# Interface mutations in a minibinder for an Acidianus ATPase

## The starting interface

The starting design was a 77-residue helical minibinder directed at an ATPase from Acidianus, or possibly a single domain of that protein.

Target sequence: MTKVIKRDDSEEDLIYEKIVVSVLKTGASVEIARKIAFIVIGKIYSDGKDKISARELTSLILQQLKKENEEWYRRWIAFDKIAKKRETEKEIQ

Starting binder sequence: MTRREKIVELVFDKYKRTFGNPYQPEFLYEFIDKAYDKYALNIEEVDDLDDATEVLFPRVVYELYKNEKELEKYKVQ

Folding the sequences together gives this model.
């Protein structure tokens, strides 16, 4: 099972439903959220990784989200900055 | 209390914890309730109450921030 390594070094399971929810937060349709979640998990499993950082997971999700809709991508970036004081766009570059 | 009312209340409480009380309470509640309507399909696809709250909360935050100039009249003195 692949684990997600959080910023505080805690570990969580890589969970499809959590990725879907993350994309839904931007206003994306459920169909797009499911598509992105499948693509991202497929890439991670294909690489055979036992662990993935939360930053790298976010980068994979946002790469797909930007291709689908620039506005949804911008909403994710803006929310992180406004609510979390996080410069996510810099972190995933 | 309905599931919708629980989610709206949780978003209201989370906003207050995150940003304090910048808006009149009755305005903020109504704003969140209206936002629920706009995103109901996404919210209702999620069974877990906390996850559903997380679908709505970022949308409320973004919309209030984006429209802050127009919403100044609803801020608490």
């Amino acid at each position: 099972m692949t684990k997600v390594i959080k910023r505080d070094d805690s570990e969580e399971d890589l969970i499809y439903e959590k990725i879907v929810v993350s994309v839904l937060k931007t206003g994306a349709s459920v169909e797009i959220a499911r598509k992105i979640a499948f693509i991202v998990i497929g890439k991670i499993y294909s690489d055979g990784k036992d662990k993935i950082s939360a930053r790298e997971l976010t980068s994979l999700i946002l790469q797909q989200l930007k291709k689908e809709n620039e506005e949804w991508y911008r909403r994710w970036i803006a929310f992180d900055k406004i609510a979390k004081k996080r410069e996510t766009e810099k972190e995933i570059q | 209390m309905t599931r919708r009312e629980k989610i709206v209340e949780l978003v209201f409480d989370k906003y207050k914890r995150t940003f304090g009380n910048p808006y009149q309470p009755e305005f903020l509640y109504e704003f969140i309730d209206k936002a629920y309507d706009k995103y109901a399909l996404n919210i209702e696809e999620v069974d877990d109450l906390d996850d559903a709250t997380e679908v709505l909360f970022p949308r409320v935050v973004y919309e209030l921030y984006k429209n802050e100039k127009e919403l100044e009249k609803y801020k608490v003195q």

Binder helix 3 spanned two parts of the target, with residues D51 to V55 beside target K18 to K25, and residues F57 to Y65 mainly against the target helix bearing E71, R75, F79 and I82. Helix 2 and the following loop met target V21, L24, A28, V30 and R34, while F19 of helix 1 rested on target I82 and A83.

All structures and effects described here were computed, and none was confirmed experimentally. Mutations were made only in the binder, and each design was built from and compared with the working design, the best one up to that point.

## Helix 3 opposite target R75 and F79

Design 1 combined R59L and E63D. R59 had lain against target T26 and R75, close to the latter's positive charge, and E63 had made no lasting contact. Predicted affinity rose sharply, and this became the working design. L59 rested on target K25 and T26, and D63 formed a salt bridge with target R75. Binder N42 gained a hydrogen bond to the backbone of target L24, while binder E54 lost its salt bridge to target K25. Exchanging repulsion for attraction around R75 probably helped, although the two mutations' contributions could not be separated.

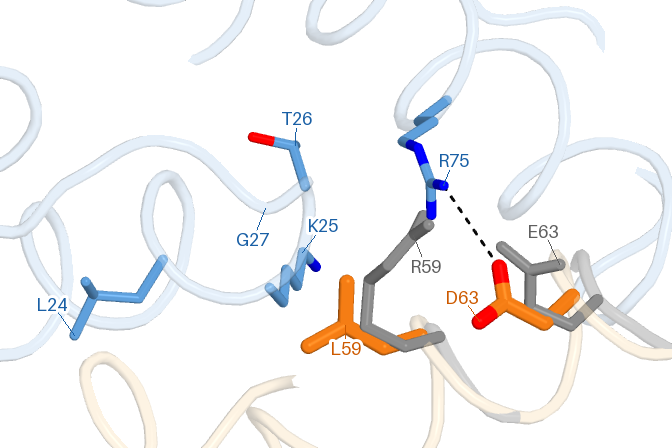
R59L and E63D near target L24, K25, T26, G27 and R75, with old side chains in gray, new ones in orange and target residues in blue. These views use one predicted model apiece and draw its polar contacts as dashes; the discussion ignores those that don't recur across predictions.

Design 2 paired Y39F with F57Y. Y39 had only grazed target R75, whereas F57 had lain against target F79. The predicted effect was strongly negative. No reliable binding arrangement emerged, so new contacts could not be assigned. One possibility was that a hydroxyl at position 57 was hard to accommodate in a nonpolar contact.

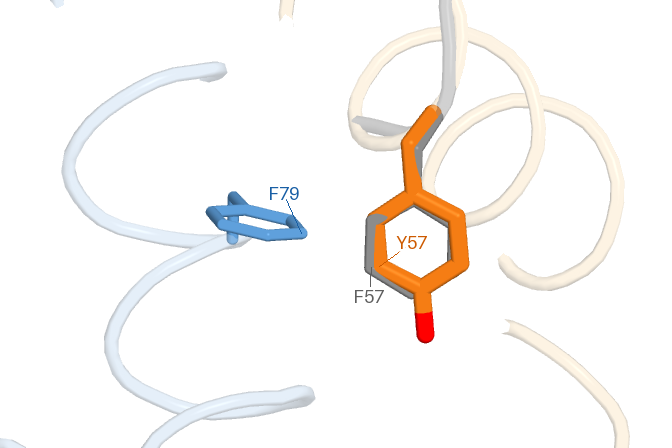
F57Y beside target F79, with the variant superimposed on the earlier design's pose.

## Helix 2 and the target surface from L24 to R34

Design 3 carried E45D alone, shortening a side chain that had touched target V30 and formed a salt bridge with target R34. The mutation was predicted to weaken binding. D45 scarcely reached either partner, binder N42 traded its packing against target L24 for contacts with target G27, and binder V46 left target V21. Since the charge was unchanged, glutamate's extra methylene probably supplied the necessary reach.

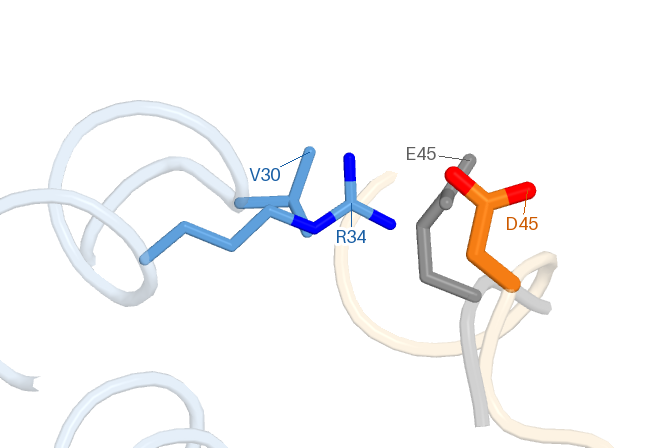
E45D with target V30 and R34.

In design 4, Y29K and L41P replaced two helix 2 residues that had no persistent contact with the target. Predicted affinity rose, and both mutations entered the working design. K29 remained out of contact and P41 only brushed target V30, but binder E45 now also leaned on target L24. The new side chains' contacts did not explain the gain; proline may have reshaped the backbone and seated E45 better.

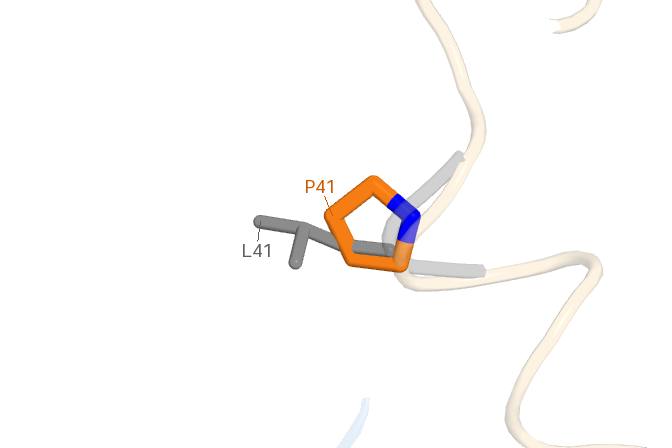
L41P, with no target residue near enough to be shown.

Design 5 introduced E45F and E54L. E45 had been in contact with target L24, V30 and R34, while E54 had only skimmed target V21 and K25. Together the mutations were predicted to weaken binding greatly. F45 kept only V30, L54 hardly met target K25, and binder V46, D51 and V55 all came away from target V21. The lost R34 salt bridge and looser packing were plausible causes, though E54L may have contributed.

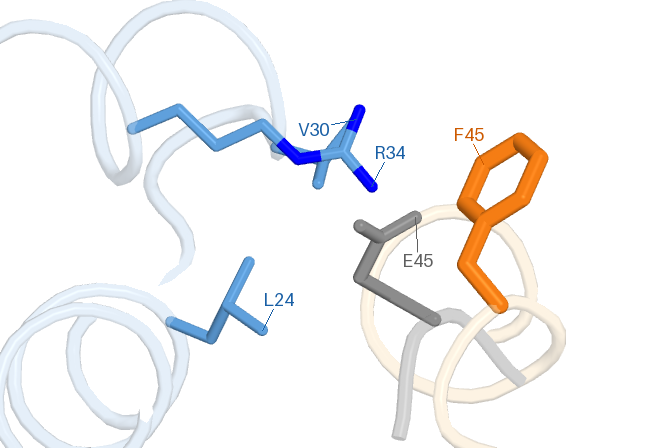
E45F with target L24, V30 and R34.

Design 6 joined E45Y to D63K, replacing the residues that formed salt bridges with target R34 and R75, respectively. The predicted effect was negative. The binder adopted a different pose, in which neither Y45 nor K63 held a contact with the target. Removing both acids, and putting a positive charge where one had faced an arginine, probably made the earlier pose less favorable.

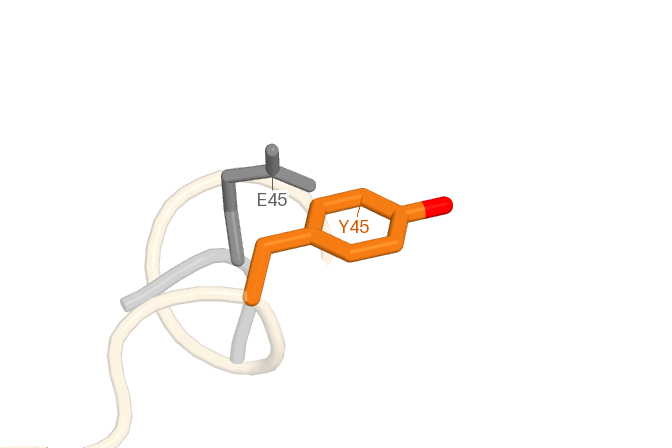
E45Y, with the old binder superimposed on the new pose and no target residue near enough to be shown.

The mutations in design 7 were N42T and L59V. N42 had lain against target L24 and donated hydrogen bonds to the backbone of target L24 and A28; L59 had rested on target K25 and T26. Predicted affinity fell steeply. T42 still touched L24 but lacked the hydrogen bonds, and V59 made only glancing contact with target K25, G27 and R75. Binder E45 also lost target L24, and binder V46 and V55 lost target V21. The new side chains, both branched next to the backbone, may have fitted poorly in combination.

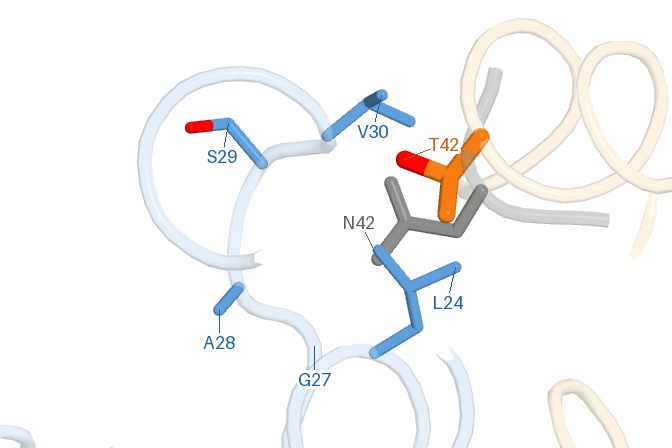
N42T with target L24, G27, A28, S29 and V30.

## The middle of helix 3 and the adjoining helix 2

Design 8 made the single mutation P58A, at a helix 3 residue that sat against target K25 and F79. It was predicted to strengthen binding and was carried into the working design. A58 kept both partners, while binder V55 moved from target V21 to K25 and binder V61 gained contact with target I82. Binder L59 lost target T26, and a hydrogen bond from binder Y39 to target R75 disappeared. Alanine restores the backbone amide hydrogen that proline lacks, so a more regular helix may have settled better while keeping a small nonpolar group here.

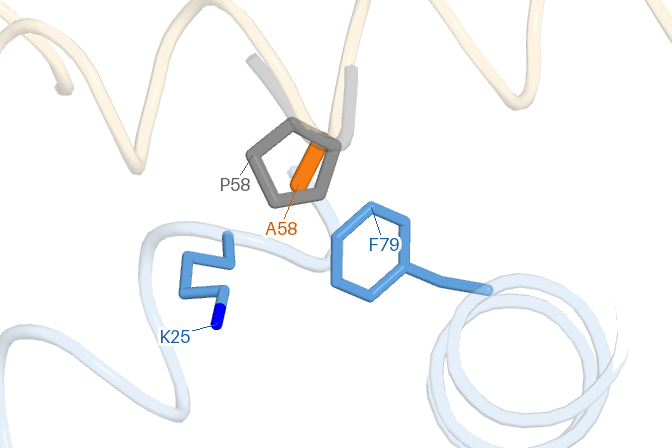
P58A with target K25 and F79.

Design 9 combined E45L with Y65R. E45 had engaged target L24, V30 and R34, and Y65 had covered target I82. The predicted effect was large and negative, and the complex could not be modelled with confidence. Leucine could not pair with R34, and arginine put a charge where an aromatic ring had met a nonpolar side chain; either change could have been responsible.

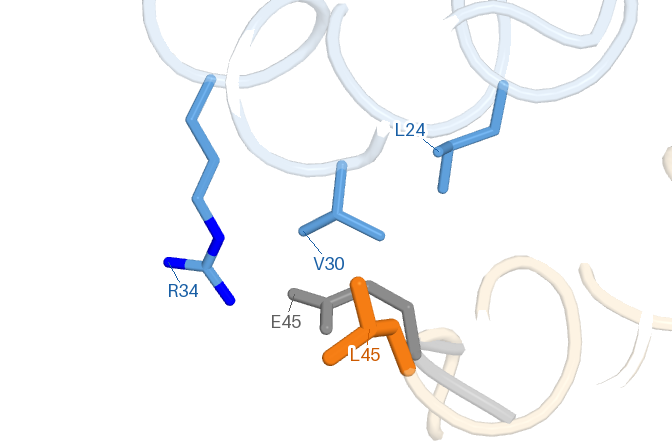
E45L with target L24, V30 and R34, the variant superimposed on the earlier design's pose.

Design 10 tested N42S by itself, removing the amide that had bonded to the backbone of target L24 and A28. Predicted affinity was essentially unchanged, and the working design kept N42. S42 lay only loosely against target L24, A28 and V30. Binder E45 lost target L24, binder V55 and L59 lost target K25, and V55 regained target V21. The asparagine's hydrogen bonds thus appeared dispensable, making their loss alone an unlikely explanation for design 7.

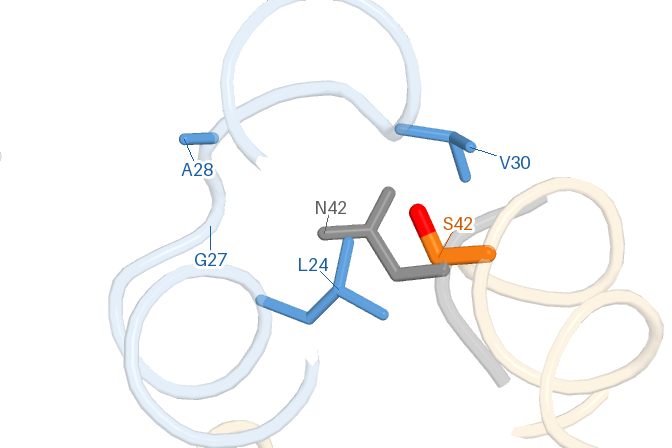
N42S with target L24, G27, A28 and V30.

Design 11 brought together I7V and Y39F. I7, in helix 1, had no regular contact with the target, and Y39 had been at the fringe of target R75. The predicted effect was neutral, and neither mutation was kept. V7 stayed clear of the target, F39 settled against target G27, and binder K38 came near the like charge of target R75. A small packing gain may have been offset by repulsion.

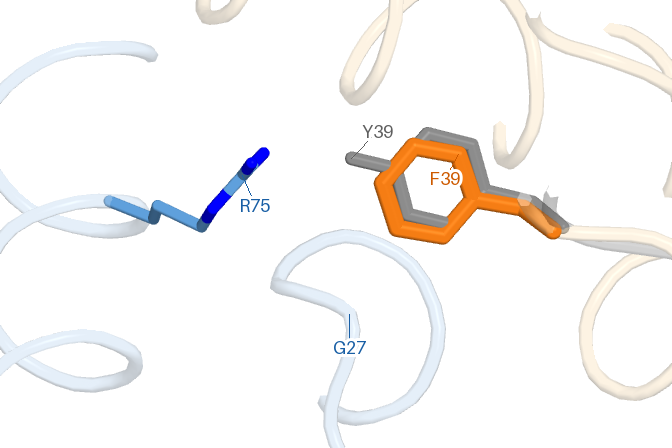
Y39F with target G27 and R75.

Design 12 placed aspartate at two sites through E45D and A58D. E45 had reached target L24, V30 and R34, and A58 had nestled against target K25 and F79. The pair was predicted to weaken binding severely, leaving no dependable pose. E45D had already been unfavorable alone in an earlier background. A58D may have added to the loss by pressing a charge against the F79 ring, despite the nearby lysine.

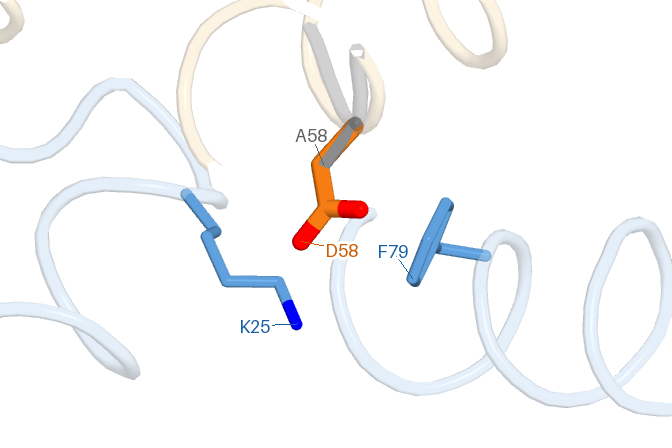
A58D with target K25 and F79, the variant superimposed on the earlier design's pose.

## Along helix 3 and around the rim

In design 13, V61A trimmed a side chain that had touched target F79 and I82. Predicted affinity held steady, and V61 was retained. A61 kept F79 but no longer reached I82, perhaps at little cost because binder F19 and Y65 also covered that residue.

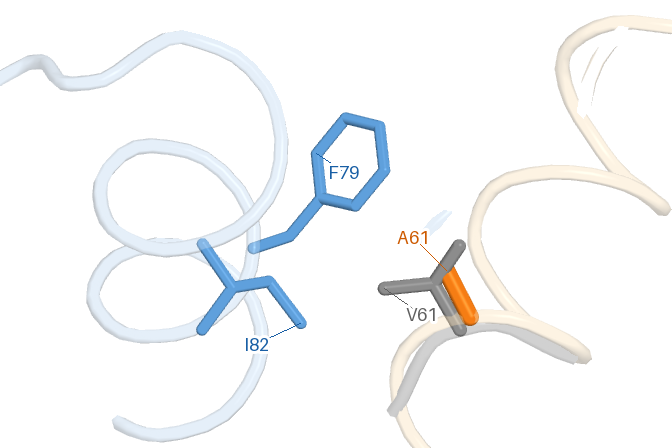
V61A with target F79 and I82.

Design 14 used K66E to reverse the charge of a residue that had formed a salt bridge with target E71. The mutation was predicted neither to strengthen nor to weaken binding, and it was set aside. E66 found no stable partner on the target. The original pair probably contributed little, as is common for salt bridges exposed to water.

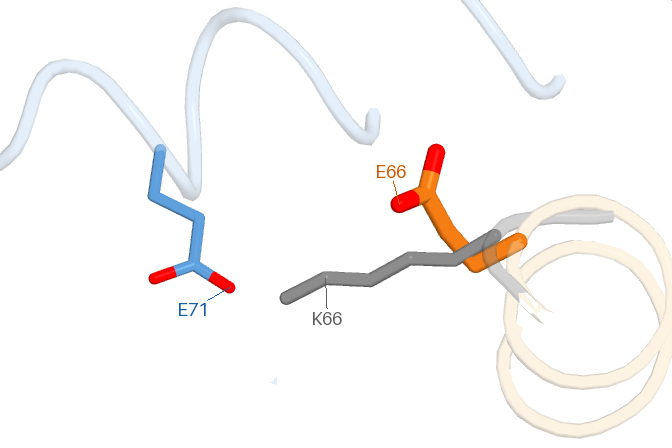
K66E with target E71.

Design 15 combined Y62D and D63W. Y62 had lain across target R75 and A78, and D63 had paired with the charge of R75. The predicted effect was negligible, so the working design stood. W63 made no sustained contact, but D62 lay against R75 and took over the salt bridge, while binder K66 came close to that same positive charge. The result suggested that either position could supply an acid for R75.

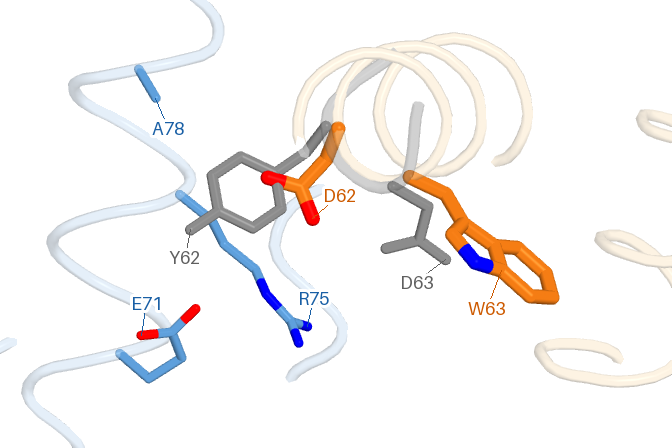
Y62D and D63W with target E71, R75 and A78.

Design 16 isolated Y39F, at the residue that had only lightly touched target R75. Predicted affinity stayed about level, and the mutation was not adopted. As in design 11, F39 met target G27 and binder K38 approached target R75. This tolerance pointed to F57Y as the likelier cause of the loss in design 2, although the background had since changed.

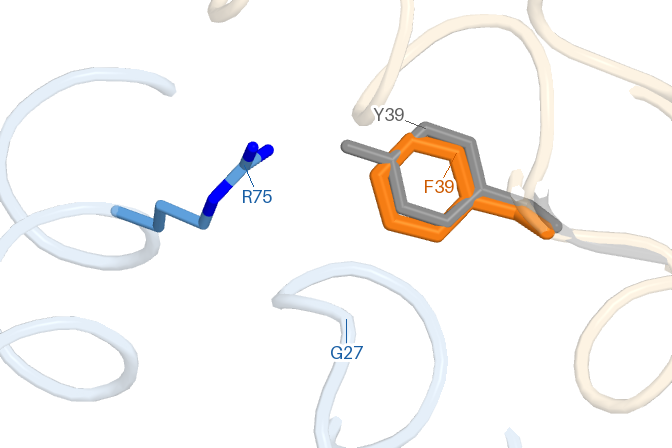
Y39F alone, with target G27 and R75.

Design 17 carried only L59V, shortening the residue that rested on target K25. There was no appreciable change in predicted affinity, and L59 remained. V59 just skirted target K25, G27 and R75, while binder Y39 gained packing against G27 and a hydrogen bond to R75, possibly in compensation. The loss in design 7 therefore seemed to stem from N42T or from the combination, with the caveat that design 7 still contained P58.

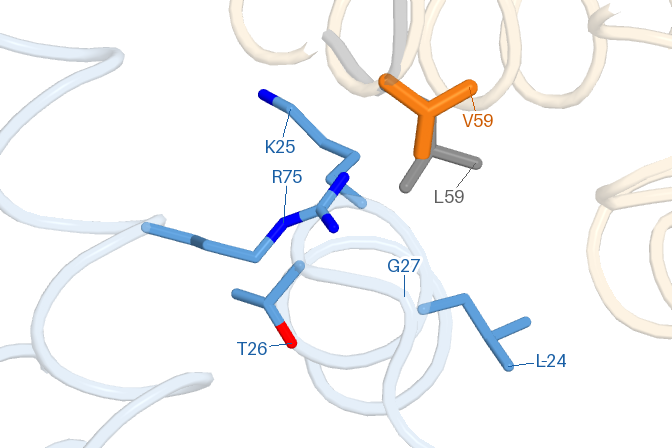
L59V with target L24, K25, T26, G27 and R75.

Design 18 paired T18L with V55W. Binder T18 had made only marginal contact with target A83, whereas V55 had fitted against target L24 and K25. Predicted affinity fell drastically, and no credible pose was obtained. Tryptophan was probably too bulky for the space valine had filled, although an effect of T18L could not be excluded.

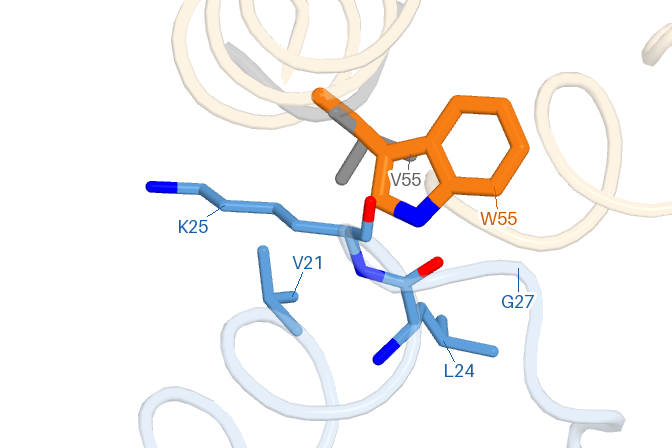
V55W with target V21, L24, K25 and G27.

## The resulting interface

The best design overall was design 8, carrying Y29K, L41P, P58A, R59L and E63D. Its interface was modelled with confidence, and its predicted affinity was far above that of the starting design.

Final binder sequence: MTRREKIVELVFDKYKRTFGNPYQPEFLKEFIDKAYDKYAPNIEEVDDLDDATEVLFALVVYDLYKNEKELEKYKVQ

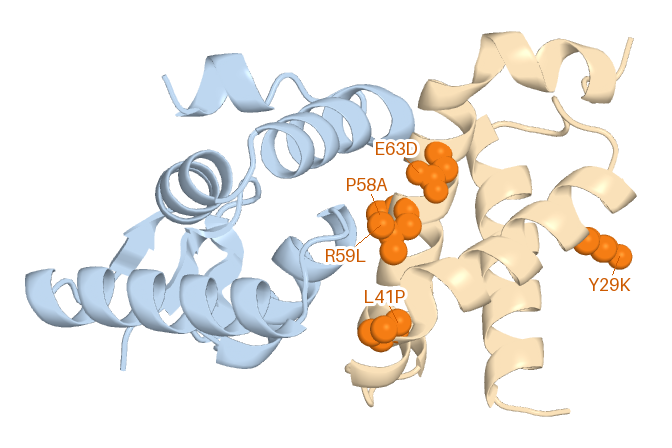
The whole final complex, with the target in pale blue, the binder in pale orange and side chains that differ from the start as orange spheres.

The predictions favored a nonpolar center flanked by acids facing the target's basic residues. Binder E45 had the clearest support: it reached across target L24 and V30 to R34, and every design that replaced it lost predicted affinity, although only aspartate was tried alone. Target R75 was best met by an acid at binder position 63 or 62, with an uncharged leucine or valine at 59. Binder D51 paired with target K18 but was never varied.

At the center, the predictions favored alanine over proline at binder position 58, with V55 against target L24 and K25, F57 against target F79, and Y65 and the untested F19 against target I82. K29 and P41 were favored as a pair, perhaps through backbone shape. Binder positions 39, 61 and 66 tolerated the changes tried, and position 42 accepted asparagine or serine. On the weaker evidence of paired mutations, the predictions argued against a bulky residue at 55, a hydroxyl on the ring at 57, an acid at 58, threonine at 42, and positive charge at 59, 63 or 65.